A minibinder against a Rhodospirillales methyltransferase, one trial at a time

The surface we are looking at is a stretch of exposed loops, several of them rich in glycine, with helices running alongside. It mixes nonpolar side chains with charges of both signs. It belongs to methylated-DNA--[protein]-cysteine S-methyltransferase from Rhodospirillales, a member of a family of DNA repair proteins.

The target sequence is: MFEFMFQAKPDTFDVVDSPLGRLLVAATAKGLCFLSLGNDDEALVEELRREFPQAESITRDRHSIAQSVAVVIDYLEGKTPHAELPLDVQATAFQRRVWQELIAIPCGETRTYSEIAESLGVPRGQRAVGRACATNPVSLVIPCHRALREDGGLGGYRWGMERKAALLESEADRPE

Our starting binder has 71 residues, arranged as an N-terminal loop followed by three helices: MSREYRRPRSEEEFERADREHEEEDAELREKDPELYLRLLRAFFRAAVRSGRAERADRLLRRAEDVVRARR

Structure prediction before any mutation:
Amino acid sequence: MFEFMFQAKPDTFDVVDSPLGRLLVAATAKGLCFLSLGNDDEALVEELRREFPQAESITRDRHSIAQSVAVVIDYLEGKTPHAELPLDVQATAFQRRVWQELIAIPCGETRTYSEIAESLGVPRGQRAVGRACATNPVSLVIPCHRALREDGGLGGYRWGMERKAALLESEADRPE
Amino acid sequence: MSREYRRPRSEEEFERADREHEEEDAELREKDPELYLRLLRAFFRAAVRSGRAERADRLLRRAEDVVRARR
């Protein structure tokens, strides 16, 4: 369930090691609002500040965000099929519908952008679906890596095709 | 990794991101075709398990294209 009626101002974040590199997790009092992957902590923090320029104070606070981090790490390590967390993200009505469809894709499965568009009753909306995937602020929790192009190509991924490929390969090997 | 990700905010930025992602997909295919083929096989198995025959067929054709291109 998404909260899109309020402008998110993250309170806290942490940066930790993950199987895909350094992971930044940020949250408000209501839930997770931002995830990013990279190799440079300063770049990750700069991205967070760029995405939320109105946030007056954002504190790195391992203890307050530890539970959310643990859920994402367990998922990345293959211990769970999904990273299920309360979300506090700003979304259009269309983004919300696309992201709900993404969350519904089982681990180890994929859908094409066209299949998602058809499921939403917008049969020629595959380009708009791809754009909604590209604007996802909490990748991994909203699993946009599970959406692919109709021709079998992997499509785009915010943090690069190598990370998308690694996620998909990992998910294909998981016990149900 | 030297490229900085920025979320697209305009039509032009979305189009540039699409081109860059298509280039990355092709680059992965050329650079590591074995990984690319492993992914296609996994997707094929998942499509068969879920009864998605048309998707399974498209994935098989794509895998054949990748094999042919490797020579």

Every structure and outcome here comes from computation, and no affinity has been measured. A script chooses the substitutions, and each trial is built on the running best and compared with it. Substitutions always refer to the binder.

Trial 1. We begin with L39E, F43L and R52Q. In the binder's second helix, L39 rests against target L154, A165, L168 and E169, and F43 against target T110, L148, L154 and L168. R52, in the following loop, lies against target R111 and pairs with E115. Relative to the running best, these substitutions make the predicted interaction much weaker, and we keep the starting design. The model cannot place this variant reliably. A plausible culprit is the glutamate, which brings negative charge into a largely nonpolar patch beside target E169, but three simultaneous changes leave the blame shared.

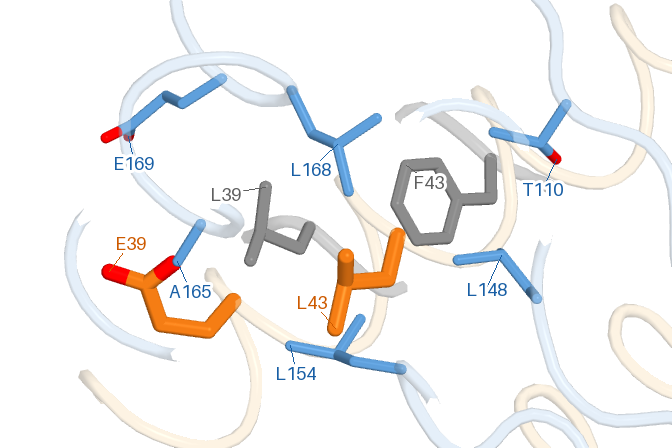
F43L and L39E, with the variant overlaid on the earlier pose near target L148, L154, A165 and L168; old side chains are gray, new ones orange and target residues blue. Dashes in these pictures mark polar contacts in a single prediction; only those that persist from model to model count as bonds in the text.

Trial 2. Now F43L comes with L35N. F43 has the contacts we just saw, while L35, a little earlier in the same helix, only grazes target A165 and E169. In this variant, predicted recognition of the target is poorer than in the running best, so neither change stays. There is no dependable pose to inspect. Leucine may fill the space among the target's leucines less well than a phenyl ring does, though the polar asparagine could also contribute.

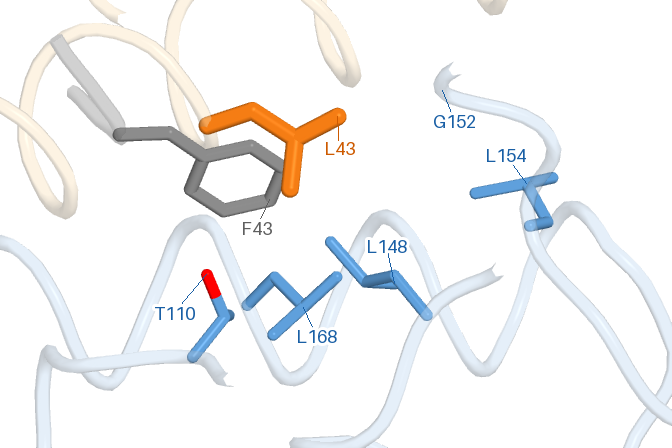
F43L beside target T110, L148, G152, L154 and L168.

Trial 3. Next come E22Y and L39M. E22, in the first helix, forms a salt bridge with target R149, and L39 occupies the patch between target L154 and L168. From what the model says, the pair likely has no appreciable effect on binding, and the running best stands. Y22 lies against R149 and hydrogen-bonds to it. M39 keeps target L154 and A165, exchanging L168 and E169 for M161 and K164. Each replacement seems to do a comparable job, with flexible methionine preserving the nonpolar character, although a gain and a loss could be cancelling.

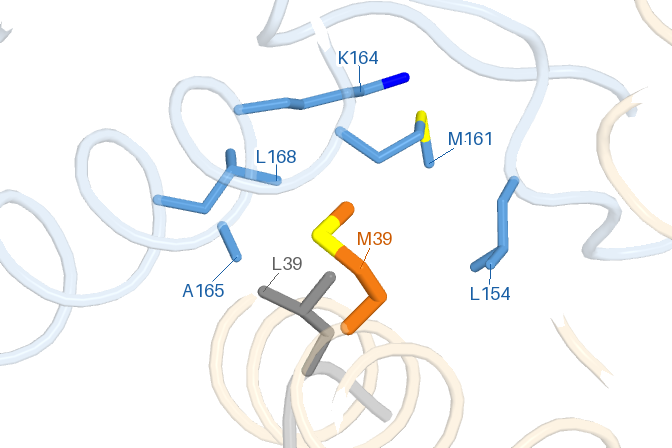
L39M, with the old binder overlaid on the new pose, among target L154, M161, K164, A165 and L168.

Trial 4. Take R38E on its own. R38 reaches from the second helix to form a salt bridge with target E169. R38E appears, in the prediction, to impair binding severely, and we discard it. No convincing complex emerges, but with a single substitution we know which position is responsible. The likely reason is that an attraction becomes a repulsion, facing a target helix that also carries E162, E171 and D173.

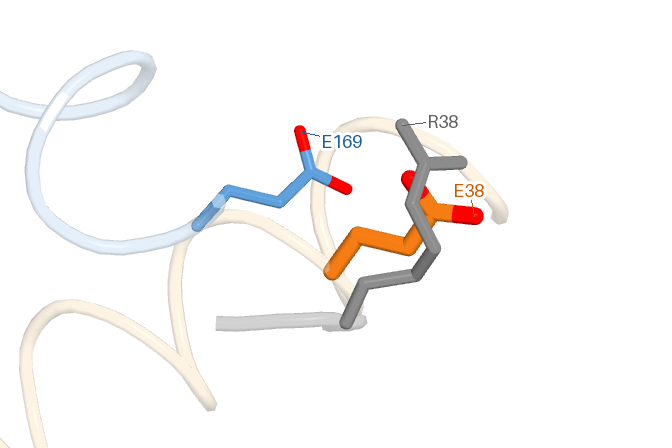
R38E next to target E169, with the variant overlaid on the earlier pose.

Trial 5. This trial combines E11K and L39E. E11, early in the first helix, pairs with target R131, and L39 still sits against target L154, A165, L168 and E169. These substitutions, applied to this binder, yield a far looser predicted binder, and both are dropped. The variant's placement is uncertain. Either change could plausibly do harm, since lysine would face a positive arginine and glutamate would have to shed water to enter a greasy site.

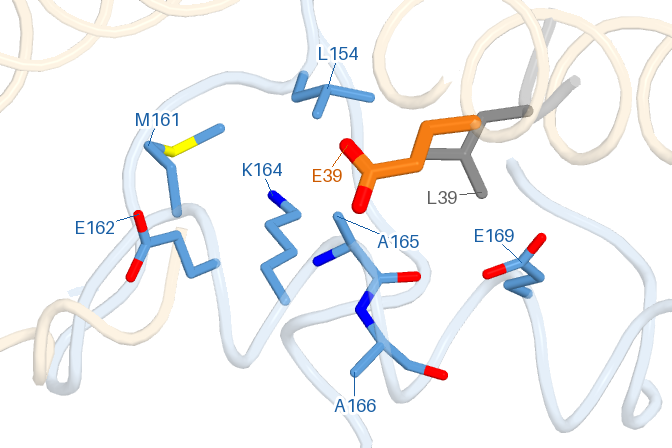
L39E, with the variant overlaid on the earlier pose, near target L154, M161, A165 and E169.

Trial 6. We move to the third helix for L59Y. The leucine only brushes target G152. Here L59Y raises predicted binding, and the variant becomes the running best. The tyrosine settles against G152, and binder R55 gains packing against target E115. Glycine leaves its backbone exposed, so a longer, flat side chain can plausibly cover a surface that leucine hardly reaches.

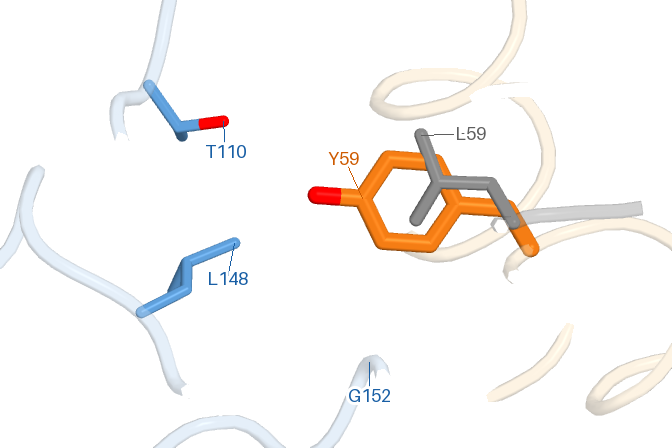
L59Y near target T110, L148 and G152.

Trial 7. With Y59 in place, we try Y5D, F14E and L39Y. Y5, in the N-terminal loop, lies along target R158, and F14, in the first helix, along target R131. L39 keeps its usual neighbours around target L154. Relative to the running best, the three make the modelled interaction far weaker, and none is kept. We get no trustworthy pose. An acid near an arginine might sound attractive, but these two give up broad aromatic surfaces, and tyrosine may be too bulky at position 39. We cannot separate those explanations.

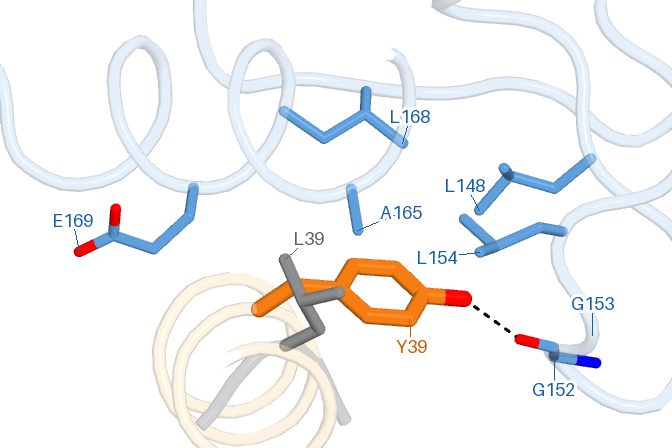
L39Y amid target L148, L154, A165, L168 and E169.

Trial 8. Staying in the first helix, we make E11R and F14Y. E11 now bridges to both R127 and R131 of the target, and F14 leans on R131. In this variant, computed recognition of the target is poorer than in the running best, which we retain. The binder shifts. Y14 contacts target G130, R131 and A134, but R11 sits near the like charge of R131, and binder R9 loses its salt bridge to target E51. Since the ring still finds a surface, the charge reversal is the likelier cause, though it is not tested alone.

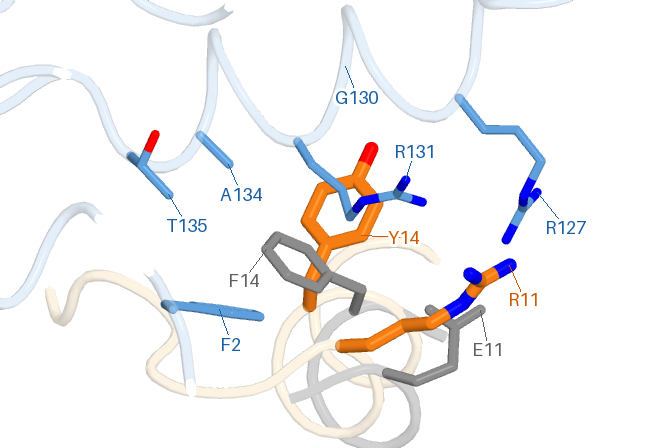
F14Y and E11R near target R127, G130, R131 and A134.

Trial 9. Consider F14L, L28R and R38H together. F14 rests on target R131, L28 in the first helix touches target M161, and R38 pairs with target E169. From what the model says, this combination likely diminishes binding greatly, so we leave it behind. No reliable arrangement is found. Histidine is shorter than arginine and mostly neutral, so it would probably weaken the pairing with E169. The smaller side chain at 14 and the charge at 28 may add to the cost.

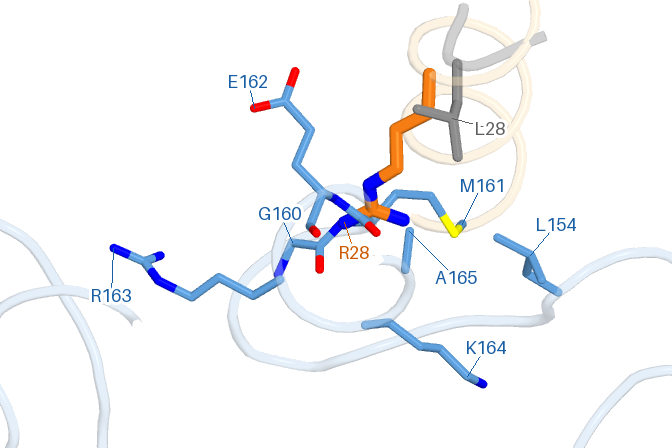
L28R, with the variant overlaid on the earlier pose, near target L154, M161, E162 and K164.

Trial 10. Now we make D25G and R52S. D25, in the first helix, hydrogen-bonds to the backbone of target L154. R52 pairs with target E115 while lying close to the positive R111. The two appear to improve binding in the model, and this becomes the running best. G25 only skims target L154 and G155, and S52 holds no lasting contact. The binder repositions, with its R7, P8 and F14 gaining contact with target P137, A134 and G130 respectively, while its L28, L35 and L39 each lose some packing. Removing the aspartate may let the helix settle differently against the target loop, but the local contacts do not explain the gain, and neither substitution is isolated.

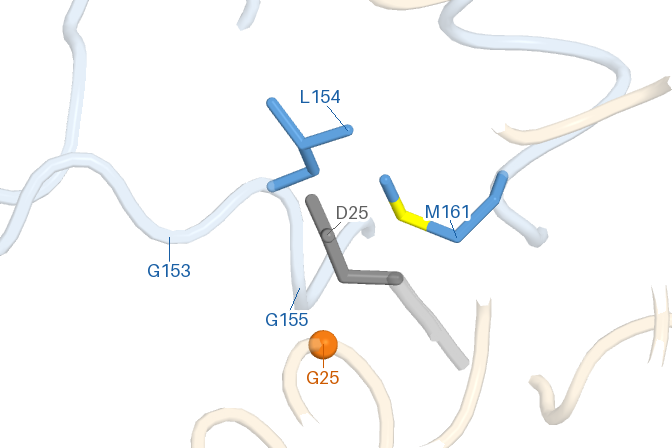
D25G beside target G153, L154, G155 and M161.

Trial 11. Next are E22R, D32Y and S52R, which reverses the recent change at 52. In the current pose E22 is near the like-charged target D151. D32, in the loop after the first helix, is similarly near target E162, and S52 has no stable partner. The three, applied to this binder, yield a tighter predicted binder, and all are carried forward. R22 forms a salt bridge with D151 and lies against target R149 despite their shared charge. Y32 finds no consistent contact, and R52 regains target E115. Relieving acid-to-acid repulsion while adding ion pairs is a reasonable explanation for the group's result. Notice also that serine at 52 proves dispensable.

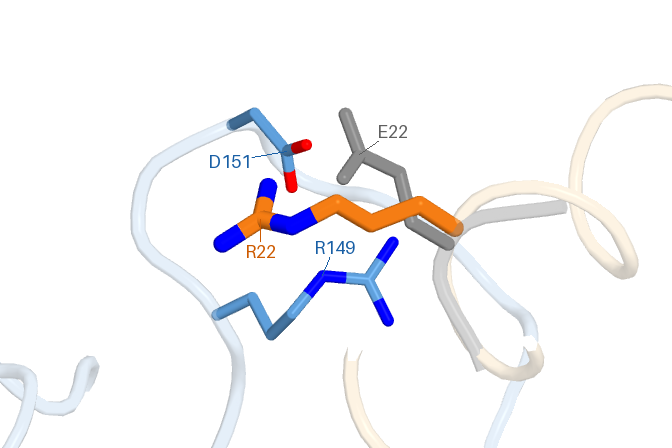
E22R with target R149 and D151.

Trial 12. We turn to R3F and L28R. R3, in the N-terminal loop, makes only glancing contact with target Y157, G160 and M161, while L28 now rests on target L154. Here the pair sharply lowers predicted binding, and the running best is unchanged. The model offers no secure pose. L28R is shared with trial 9, which suggests that a long, charged side chain suits this nonpolar contact badly, although it has company both times.

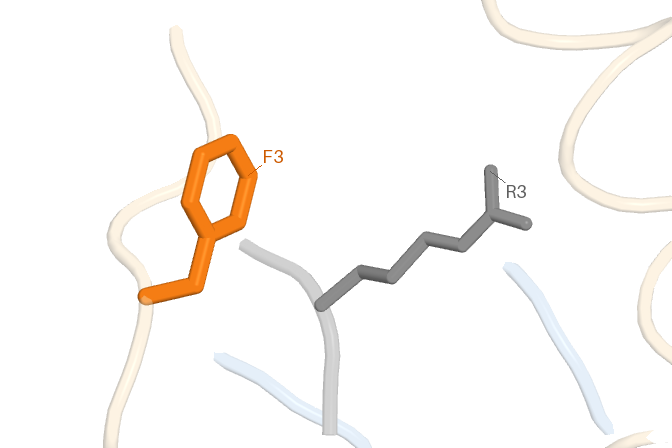
R3F, with the variant overlaid on the earlier pose and no target residue near enough to draw.

Trial 13. The substitutions are R9V and R49N. R9, in the N-terminal loop, lies against the like-charged target R50. R49, in the second helix, hydrogen-bonds to the backbones of target C107, E171, A172 and R174, touches G108 and E109, and pairs with E176. Relative to the running best, these changes make the predicted interaction much weaker, and we reject them. The pose moves: V9 touches target T135, N49 only just reaches target G108 and E109, and binder S2 loses its hold on target M161 and E162. Asparagine probably lacks the length and charge to replace arginine's network, though R9V may contribute too.

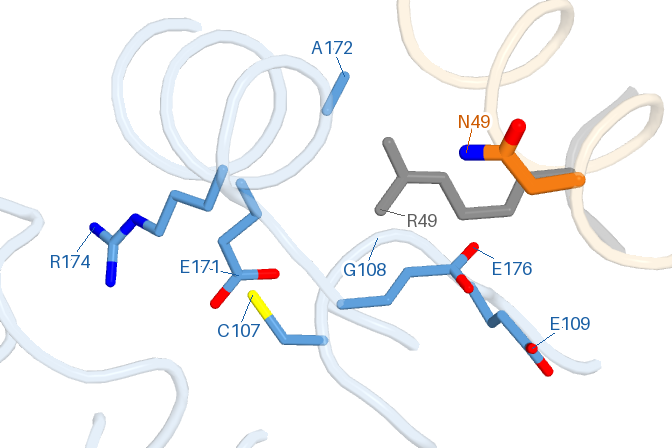
R49N among target C107, G108, E109, E171, A172, R174 and E176.

Trial 14. Here we introduce P8H, E15W and A46Y. P8, in the N-terminal loop, nestles against target F4 and A134. E15, in the first helix, has slight contact with target R127, and A46, in the second, sits against target T110. In this variant, predicted recognition is far poorer than in the running best, and nothing carries forward. The binder has no well-defined placement. Tyrosine may crowd a spot where alanine already reaches the target, and losing proline may loosen the loop, but both are inferences.

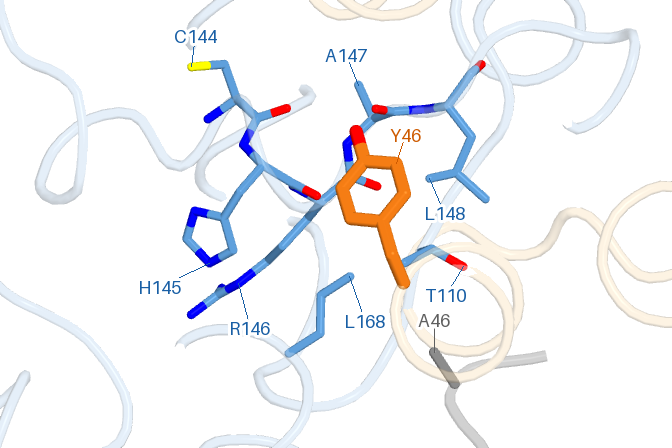
A46Y, with the variant overlaid on the earlier pose, near target T110, R146, L148 and L168.

Trial 15. We try Y5M and L28V. Y5 lies against target G156 and R158, with a backbone-to-backbone hydrogen bond to R158, and L28 touches target L154. From what the model says, the pair likely diminishes binding substantially, so the running best stays. V28 still reaches L154, but M5 hardly meets R158, and binder S2 again loses target M161 and E162. This points toward the tyrosine as a support for the N-terminal loop, without clearing the shorter valine.

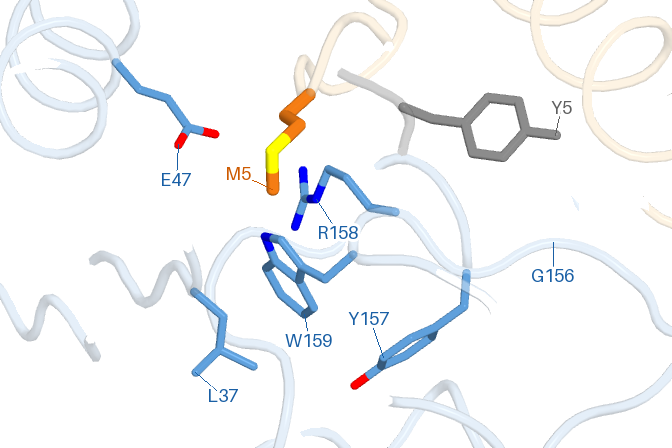
Y5M near target G156, Y157, R158 and W159.

The overall best is the design from trial 11, which differs from the start by E22R, D25G, D32Y and L59Y. Its predicted binding is far better than the starting design's, and its interface is modelled with confidence.

Its sequence is: MSREYRRPRSEEEFERADREHREEGAELREKYPELYLRLLRAFFRAAVRSGRAERADRYLRRAEDVVRARR

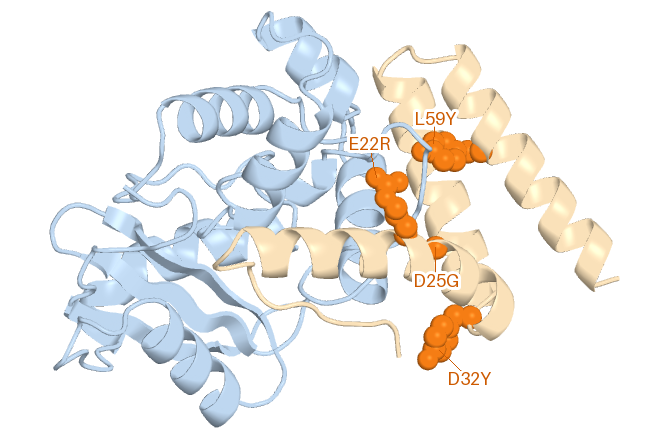
The whole final complex, with the target pale blue, the binder pale orange and the side chains that differ from the start shown as orange spheres.

So what does this target want? The predictions favor a nonpolar centre, with binder L28, Y36, L39, L40 and F43 gathered around target L154. Methionine looks acceptable at 39, whereas variants with glutamate or tyrosine there, arginine at 28 or leucine at 43 all fare poorly, always alongside other changes. The predictions also favor keeping aromatic rings at 5 and 14, against target R158 and R131, proline at 8 and a small residue at 46. Tyrosine at 59 is the one gain traced to a single substitution, although its contact with target G152 is not prominent in the final model.

Around that centre, the predictions favor charges matched to their neighbours: binder E11 for target R131, R22 for D151, R38 for E169, and R49 for E176 and the nearby backbone. The evidence is firmest at 38, while R22, G25 and Y32 are supported only as members of groups. What the predictions tell us to avoid is reversing the charge at 11 or 38, putting charge into the nonpolar centre, and shortening the arginine at 49.